The target is 16S rRNA (guanine(966)-N(2))-methyltransferase RsmD.

Target sequence: MRVFGGTLQGRRLQTCQVASLRPTSEKIREALFNILGPLLAKGPVLDLFAGTGSLGIEALSRGMERAVFVERNAAIISILKRNISHCHLEEKSEVIGFPVSKGLKILKSRNEKFALIFLDPPYQEKLAGKTLLEISEAKLVTQDGLVIVEHSSKEILKESYGSLKMDDQRTYGQTLVSFFTLLLY

Starting minibinder sequence: QLSESEIRELRMKKVLEQFKRLRKIREENGQLSPEQRELMIFLIRLGFRLLDEAEDDDRRRRRRRRRRR

The two are predicted to dock like this:
């Protein structure tokens, strides 16, 4: 696994069998940052279900200012922290070692907001819709922020979750990428 | 005379330039206007549509190159 672009382009990231990204997911994430990078620079990013940190690290490499990683698995957290350290990103990174629902409550209590929220929940658990509602209720998105969901085609998402509205959905094999922004009056 | 691929590349370049402009506006003003936010959403849709079209064209070209006459 390598960082695709930015100041860390080509940097190798440690992974493990449980946390390996699919080739399709790597291509999707490269495309996201190639297109959205000029829009997203300097804003904070939230990497939910972070795994080994490839998305949050890519965001930092492309100029986002701060990344928060939420991951619950202790073995995966160890790899995530080693990847952050290997990239010298400790001062721009925070790891929240809890399940996403608890991590979101912690972030709500800090009144934190993010320009980009990315979630790639385990496909079998169908957690995307629940997490979107929790993000909305915790008010974690900046006014012009973007929430991006990578999910299975078997998990059908609603057009809205509280204050979040789906603006686009793209299909890449059996994977969907859904884009949400805040509703405005 | 520009090919379809070249036109698509120019349109993508314009999308990226507008994203950079919108980012600067947000940095200066703290937020986008409602109209600028609608433009942001439109540009996101357009950027990914252009990418998808480019990938479809590349797949068709590779299939044509593999076929015998």
């Amino acid at each position: 696994m390598r960082v695709f672009g930015g100041t860390l382009q080509g940097r190798r990231l440690q992974t493990c069998q449980v946390a390996s990204l699919r080739p399709t997911s790597e291509k999707i994430r490269e495309a996201l940052f190639n297109i959205l990078g000029p829009l997203l620079a300097k804003g904070p990013v939230l990497d939910l279900f972070a795994g080994t940190g490839s998305l949050g690290i890519e965001a930092l490499s492309r100029g986002m200012e701060r990344a928060v990683f939420v991951e619950r698995n202790a073995a995966i957290i160890s790899i995530l922290k080693r990847n952050i350290s290997h990239c010298h990103l400790e001062e721009k990174s925070e790891v929240i070692g809890f399940p996403v629902s608890k991590g979101l409550k912690i972030l709500k209590s800090r009144n934190e907001k993010f320009a980009l929220i990315f979630l790639d929940p385990p496909y079998q658990e169908k957690l995307a819709g629940k997490t979107l509602l929790e993000i909305s209720e915790a008010k974690l998105v900046t006014q012009d922020g973007l929430v991006i969901v990578e999910h299975s085609s078997k998990e059908i998402l609603k057009e809205s979750y509280g204050s979040l509205k789906m603006d686009d959905q793209r299909t890449y094999g059996q994977t969907l990428v859904s884009f949400f922004t805040l509703l405005l009056y | 005379q520009l090919s379809e691929s070249e036109i698509r590349e120019l349109r993508m370049k314009k999308v990226l330039e507008q994203f950079k402009r919108l980012r600067k506006i947000r940095e200066e003003n703290g937020q986008l206007s409602p109209e600028q936010r609608e433009l942001m959403i439109f540009l996101i849709r357009l950027g990914f549509r252009l990418l998808d079209e480019a990938e479809d064209d590349d797949r068709r070209r590779r299939r044509r190159r593999r076929r015998r006459r």

All structures and binding outcomes here are computed predictions, with no experimental measurement behind them.

## Design 1

For predicted binding, L16R, K20A and R45F were together very harmful relative to the starting design, which remained the baseline. Binder Leu16 had rested against target Ile35 and Pro38, whereas Arg16 reached only Pro38. Phe45 lost the hydrogen bond that Arg45 had donated to the backbone of target Asp167. Putting charge beside a nonpolar patch and removing a donor elsewhere could both have contributed.

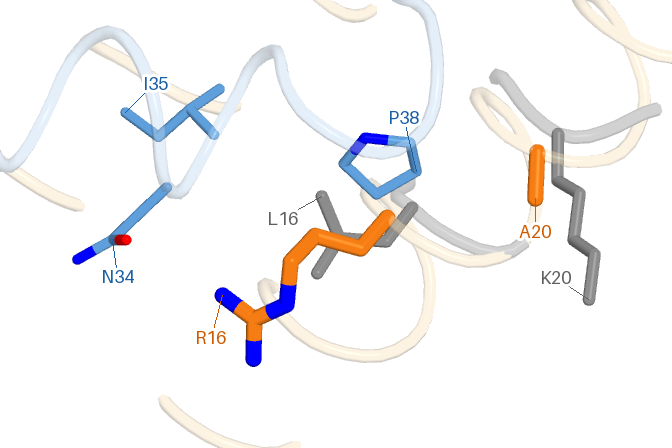
L16R and K20A near target Asn34, Ile35 and Pro38, with old side chains gray, new ones orange and target residues blue. Dashes in these pictures mark polar contacts in a single prediction; some don't hold up in repeat predictions, and the text doesn't count them.

## Design 2

The changes L16M, I41E and R45N sharply reduced predicted affinity. The variant could not be placed reliably, so only the old contacts offered clues. Ile41, on the binder's second helix, had lain against target Asp167, where a negatively charged glutamate might be repelled.

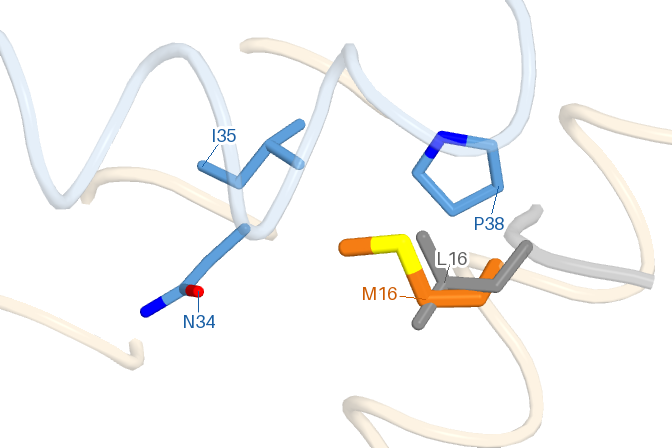
L16M beside target Asn34, Ile35 and Pro38.

## Design 3

F19A, R45H and R49D made the binder looser in the prediction. Phe19, on its first helix, had covered target Ile35, Leu36, Pro38 and Leu39, but the small Ala19 lost Ile35 and Leu36. Binder His45 and Asp49 gained a hydrogen bond and a salt bridge, respectively, to target Arg170. These polar gains apparently could not repay the losses.

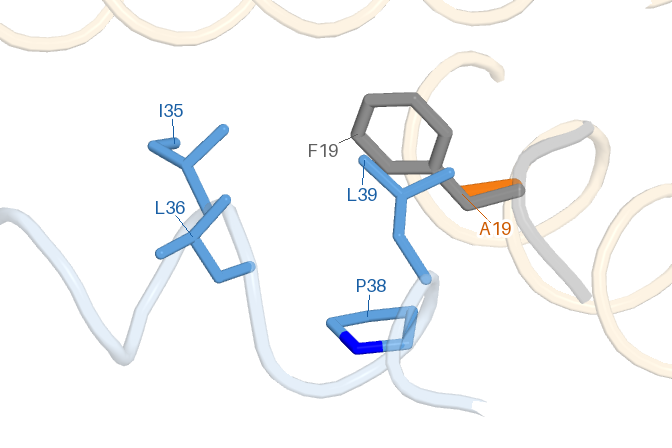
F19A against target Ile35, Leu36, Pro38 and Leu39.

## Design 4

The computed effect of L22M, L32K and L51K was a large decrease in binding, with no trustworthy bound structure. Binder Leu51 had touched target Ile35, and Leu32, in the binder's loop, had met target Asp144. A lysine beside the nonpolar Ile35 was a plausible liability, since shielding a charge from water is costly.

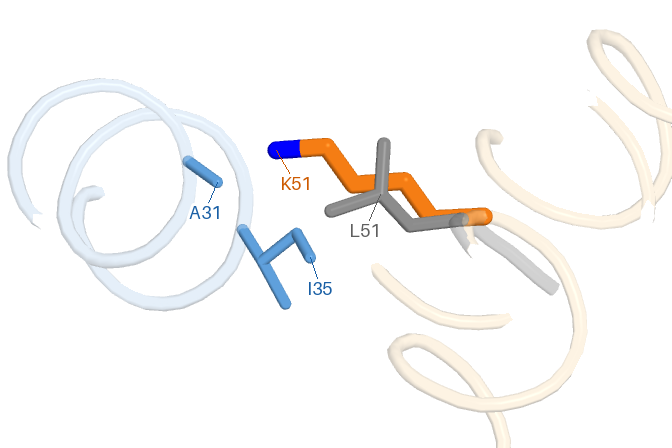
L51K near target Ala31 and Ile35, with the variant laid onto the baseline's pose.

## Design 5

Introduced into the baseline, R23K, F48V and L51A produced a large predicted loss in binding and left the binder's placement uncertain. Binder Phe48 had nestled among target Leu32, Ile35, Leu36, Arg170 and Phe179. Shrinking it along with Leu51, one helical turn away, probably left this largely hydrophobic surface poorly filled.

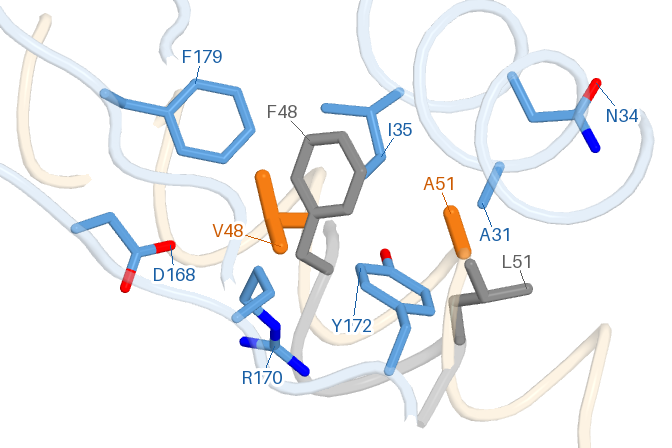
F48V and L51A near target Ala31, Ile35, Arg170 and Phe179.

## Design 6

When F19L, F48M and L51F were applied, predicted binding went up, and this design became the baseline. Binder Phe51 reached target Lys27, Ala31 and Tyr172, whereas Leu51 had met only Ile35. Binder Met48 kept most of the old phenylalanine's partners, and Leu19 still covered target Ile35 and Leu39. The ring at position 51 may have extended the buried surface while flexible methionine fitted beside it, though no change was tested alone.

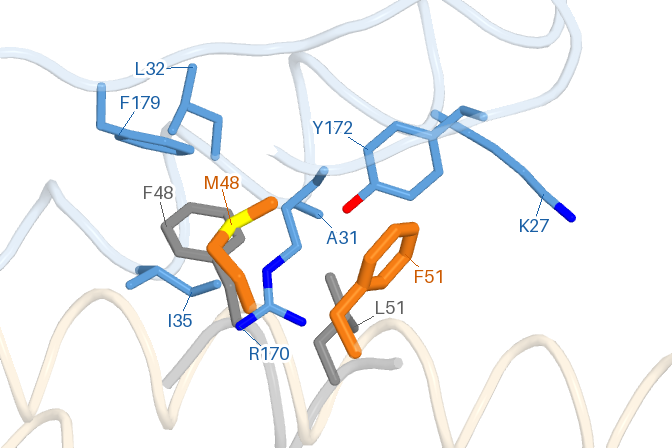
F48M and L51F among target Lys27, Ala31, Ile35, Tyr172 and Phe179.

## Design 7

R23I, L32K and F51Y were very harmful to predicted binding compared with the new baseline, and no dependable complex emerged. Binder Arg23 had hydrogen-bonded to the backbone of target Pro38, near the end of a helix. Exposed carbonyls at helix ends welcome a positive donor, which isoleucine cannot supply.

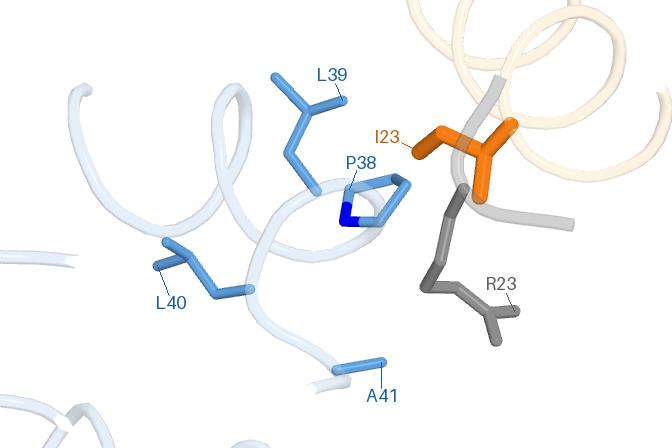
R23I beside target Pro38, Leu39, Leu40 and Ala41.

## Design 8

The combination of R26F, M40R and R49Y greatly reduced modelled affinity. Binder Arg40 kept methionine's contact with target Leu39 and added a hydrogen bond to the Asp144 backbone. However, binder Phe26 lost arginine's bond to the Leu39 backbone, and binder Arg37 let go of the backbones of target Gln143 and Leu182. The new charge may have disturbed an established network.

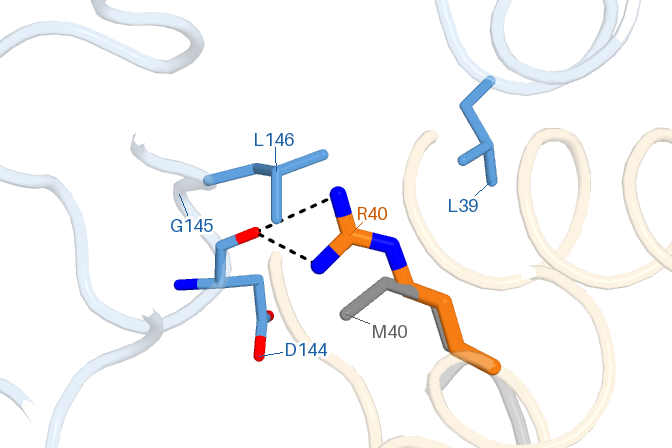
M40R near target Leu39, Asp144, Gly145 and Leu146.

## Design 9

L22Q, R37H and R45I gave a binder expected to be much looser, whose position on the target was unresolved. Binder Arg37 had bonded to the backbones of target Gln143 and Leu182 and paired with Asp144. Histidine, shorter and mostly uncharged, would probably struggle to do the same, although losing binder Arg45 could also have mattered.

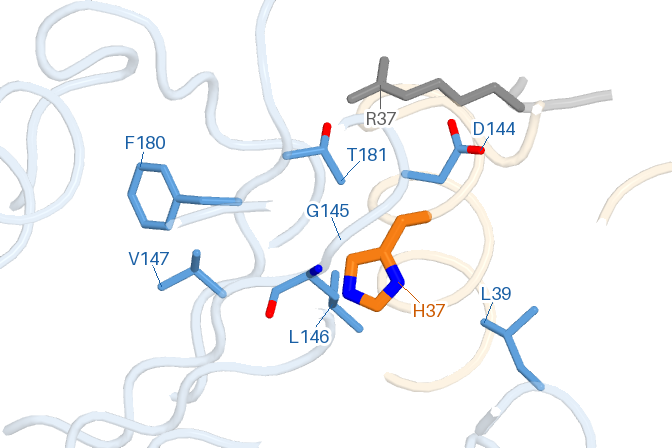
R37H near target Asp144, Leu146 and Thr181, with the variant laid onto the baseline's pose.

## Design 10

For R23F, R37K and I41V, the prediction was a steep decrease in binding. Binder Phe23 lay against target Pro38 but had no side-chain donor for its backbone. Binder Lys37 preserved the bonds to target Gln143 and Leu182 while losing the Asp144 salt bridge and Leu184 contact. The smaller Val41 no longer reached target Thr181. These losses may have added up.

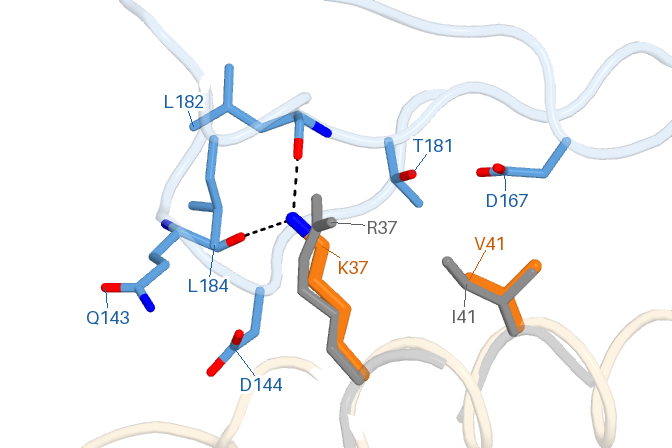
R37K and I41V near target Gln143, Asp144, Asp167, Thr181 and Leu182.

## Design 11

Placed in the baseline, R23I, M40L and M48F produced a heavy loss in computed binding, without a credible bound arrangement. Binder position 23 again lost its donor for target Pro38. Phe48 had been accommodated in the starting binder, so it was not inherently unsuitable, though it might have crowded the newer Phe51.

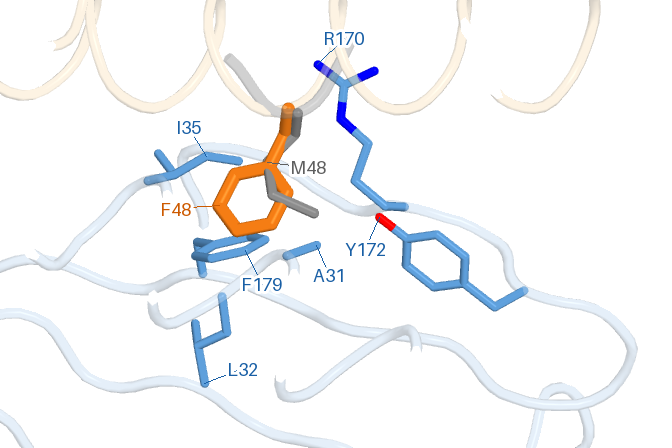
M48F among target Leu32, Ile35, Arg170, Tyr172 and Phe179.

## Design 12

With R37D, I44V and R49N, predicted binding went far down and the binder shifted on the target. Its Asp37 made no lasting contact, plausibly because a negative charge suits neither target Asp144 nor the nearby backbone carbonyls. Binder Val44 touched target Leu39 in place of Leu36 and Phe179. Binder Asn49 gained a hydrogen bond to target Arg170, which did not rescue the design.

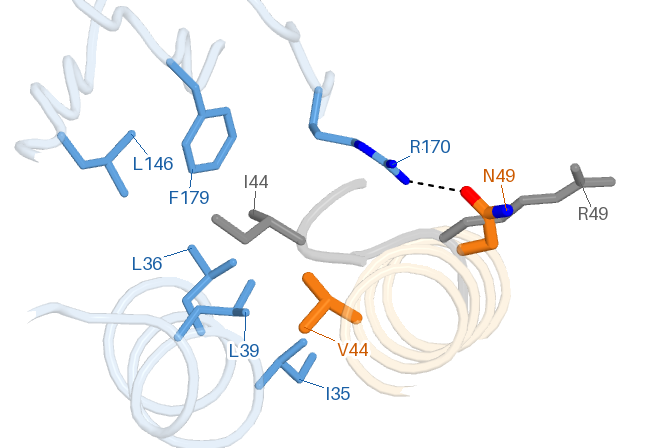
I44V and R49N near target Leu36, Leu39, Arg170 and Phe179.

## Design 13

L19M, Q31P and L32K were essentially inconsequential for predicted binding, and the baseline was kept. Binder Met19 exchanged target Ile35 for Pro38 while retaining Leu39. In the binder's loop, Pro31 and Lys32 largely withdrew from target Gln143 and Asp144. Those contacts seemed dispensable or compensated here, suggesting that L32K alone did not explain designs 4 and 7.

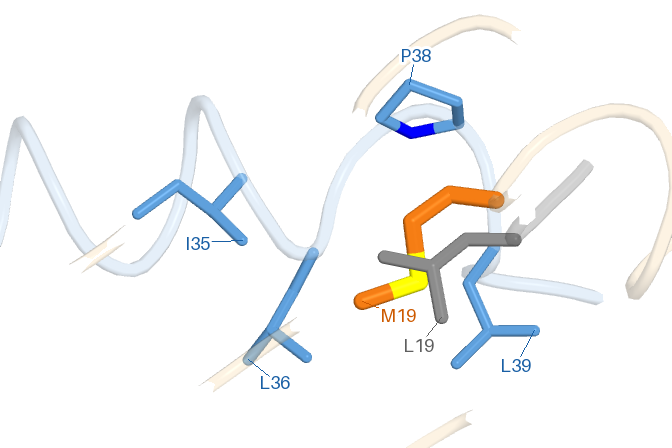
L19M against target Ile35, Leu36, Pro38 and Leu39.

## Design 14

The changes L19Y, R37M and F51L strongly reduced expected affinity, and the new contacts could not be determined. Methionine at binder position 37 has no donor for the backbones of target Gln143 and Leu182. Leucine at 51 also removed the ring that had reached target Tyr172. Either loss could have contributed.

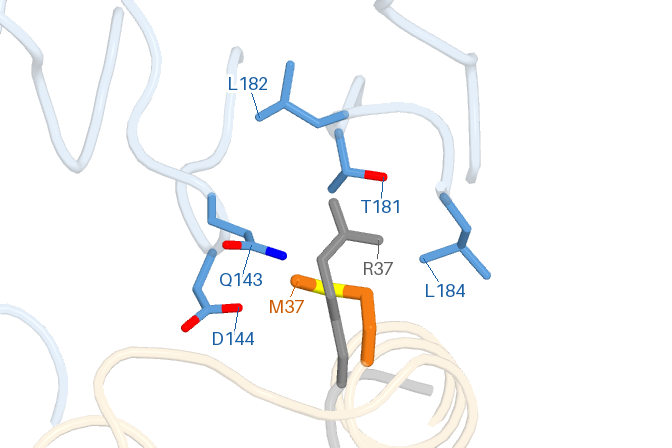
R37M near target Gln143, Asp144, Leu182 and Leu184.

## Design 15

L19I, M40W and R49K made the modelled binder much looser. Its Trp40 kept target Leu39 and added Asp144, while its Ile19 traded target Ile35 for Pro38. Elsewhere, binder Arg37 lost its salt bridge and binder Met48 lost target Phe179. The bulky tryptophan may have unsettled the second helix, but the contacts did not clearly explain so large a drop.

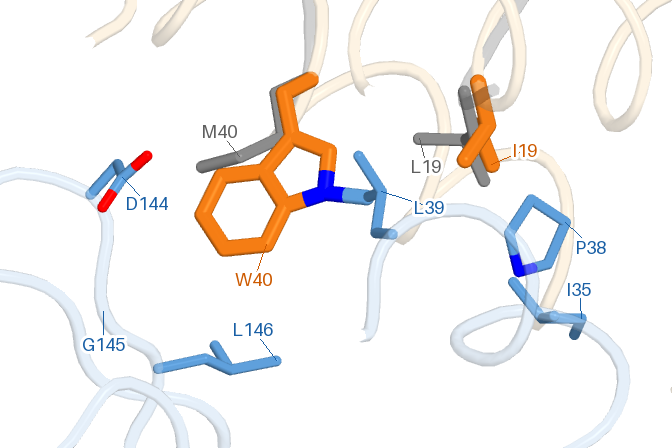
L19I and M40W near target Ile35, Pro38, Leu39 and Asp144.

## Design 16

The predicted result of K20L, R23Y and D52Q was a large decrease in binding, with no well-defined complex. Binder Asp52 had formed a salt bridge with target Arg170 and a hydrogen bond with Tyr172. Neutral glutamine would forfeit the charge pairing, and the simultaneous removal of binder Arg23 may have weakened another part of the interface.

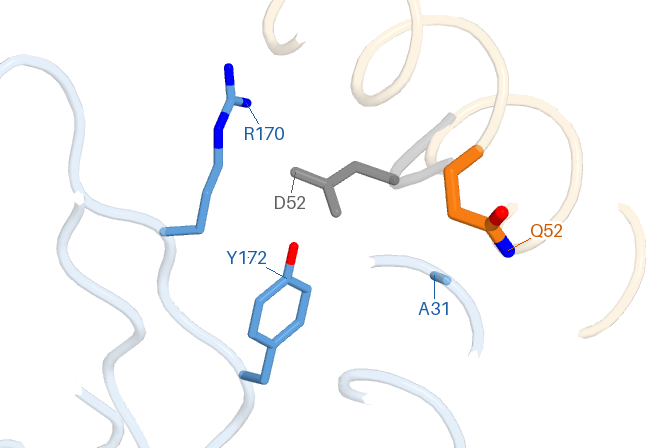
D52Q near target Ala31, Arg170 and Tyr172, with the variant laid onto the baseline's pose.

## Design 17

Introduced together, R37K, R49N and D56A produced a predicted gain in binding and were carried forward as the baseline. Binder Asn49 hydrogen-bonded to target Arg170, which Arg49 had only grazed, so the change may also have eased repulsion between positive charges. Binder Lys37 lost the salt bridge to target Asp144 but kept the backbone bonds to Gln143 and Leu182. Binder position 56 had no persistent contact before or after. R37K and R49N had appeared in designs 10 and 12, respectively, a reminder that a poor combination does not condemn each of its changes.

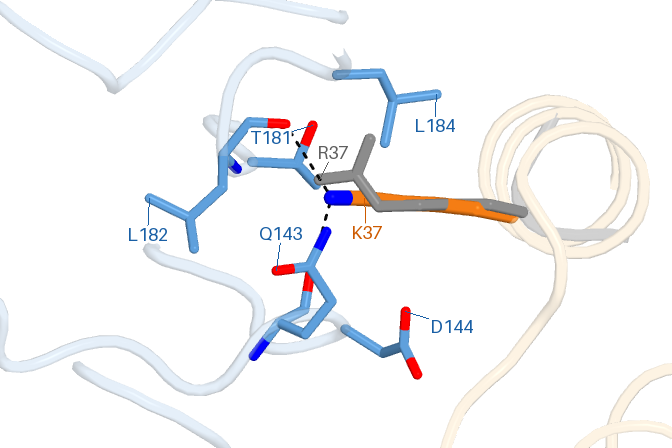
R37K near target Gln143, Asp144, Leu182 and Leu184.

## Design 18

When L19V, P34F and G47F were applied, computed binding went down, and the baseline stood. Binder Phe34 gained contact with target Leu184, binder Phe47 with target Asn34 and Ile35, and binder Val19 with target Pro38. Yet Met12, Leu16 and Arg23 on the binder's first helix all lost contacts, so the added bulk may have nudged that helix out of place.

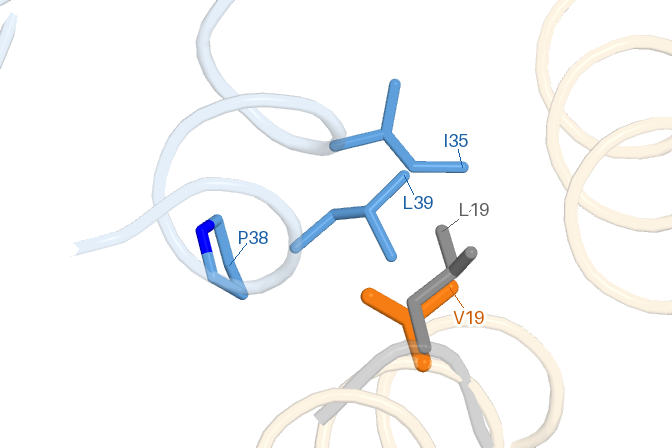
L19V against target Ile35, Pro38 and Leu39.

## What the predictions favored

Design 17 was the best overall, with a confidently modelled interface and better predicted binding than the start. It carried F19L, R37K, F48M, R49N, L51F and D56A.

Final sequence: QLSESEIRELRMKKVLEQLKRLRKIREENGQLSPEQKELMIFLIRLGMNLFDEAEADDRRRRRRRRRRR

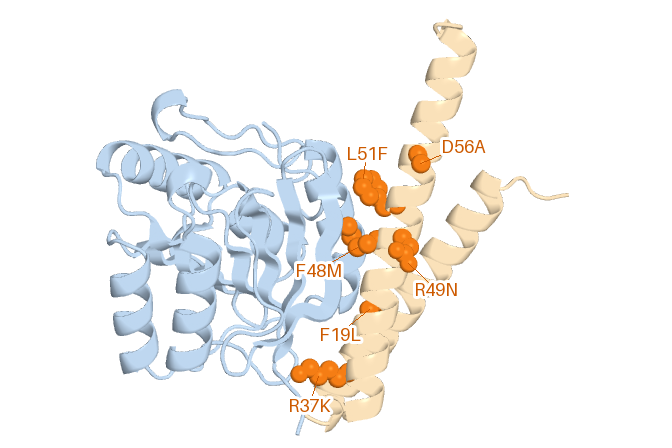
The final complex, with the target pale blue, the binder pale orange and side chains that differ from the start as orange spheres.

The predictions favored a fitted hydrophobic center. Binder Met12, Leu16, Leu19 and Met40 covered the target helix bearing Ile35, Pro38 and Leu39, while binder Ile44 and Met48 reached target Phe179. An aromatic ring at binder position 51, alongside flexible methionine at 48, extended this surface to target Ala31 and Tyr172.

Around that center, they favored long, positive donors at binder positions 23, 26, 37 and 45, directed at the target backbone, with either arginine or lysine serving at 37. Target Arg170 was suited by a neutral amide at binder position 49 and an acid at 52, and target Lys27 by binder Glu55.

The predictions disfavored designs that replaced binder Arg23, Met40 or Arg45, removed the positive charge at 37, put small side chains at 19, 44 or 48, or brought charge against target Ile35. Because every design combined several changes, these preferences remained inferences about each position.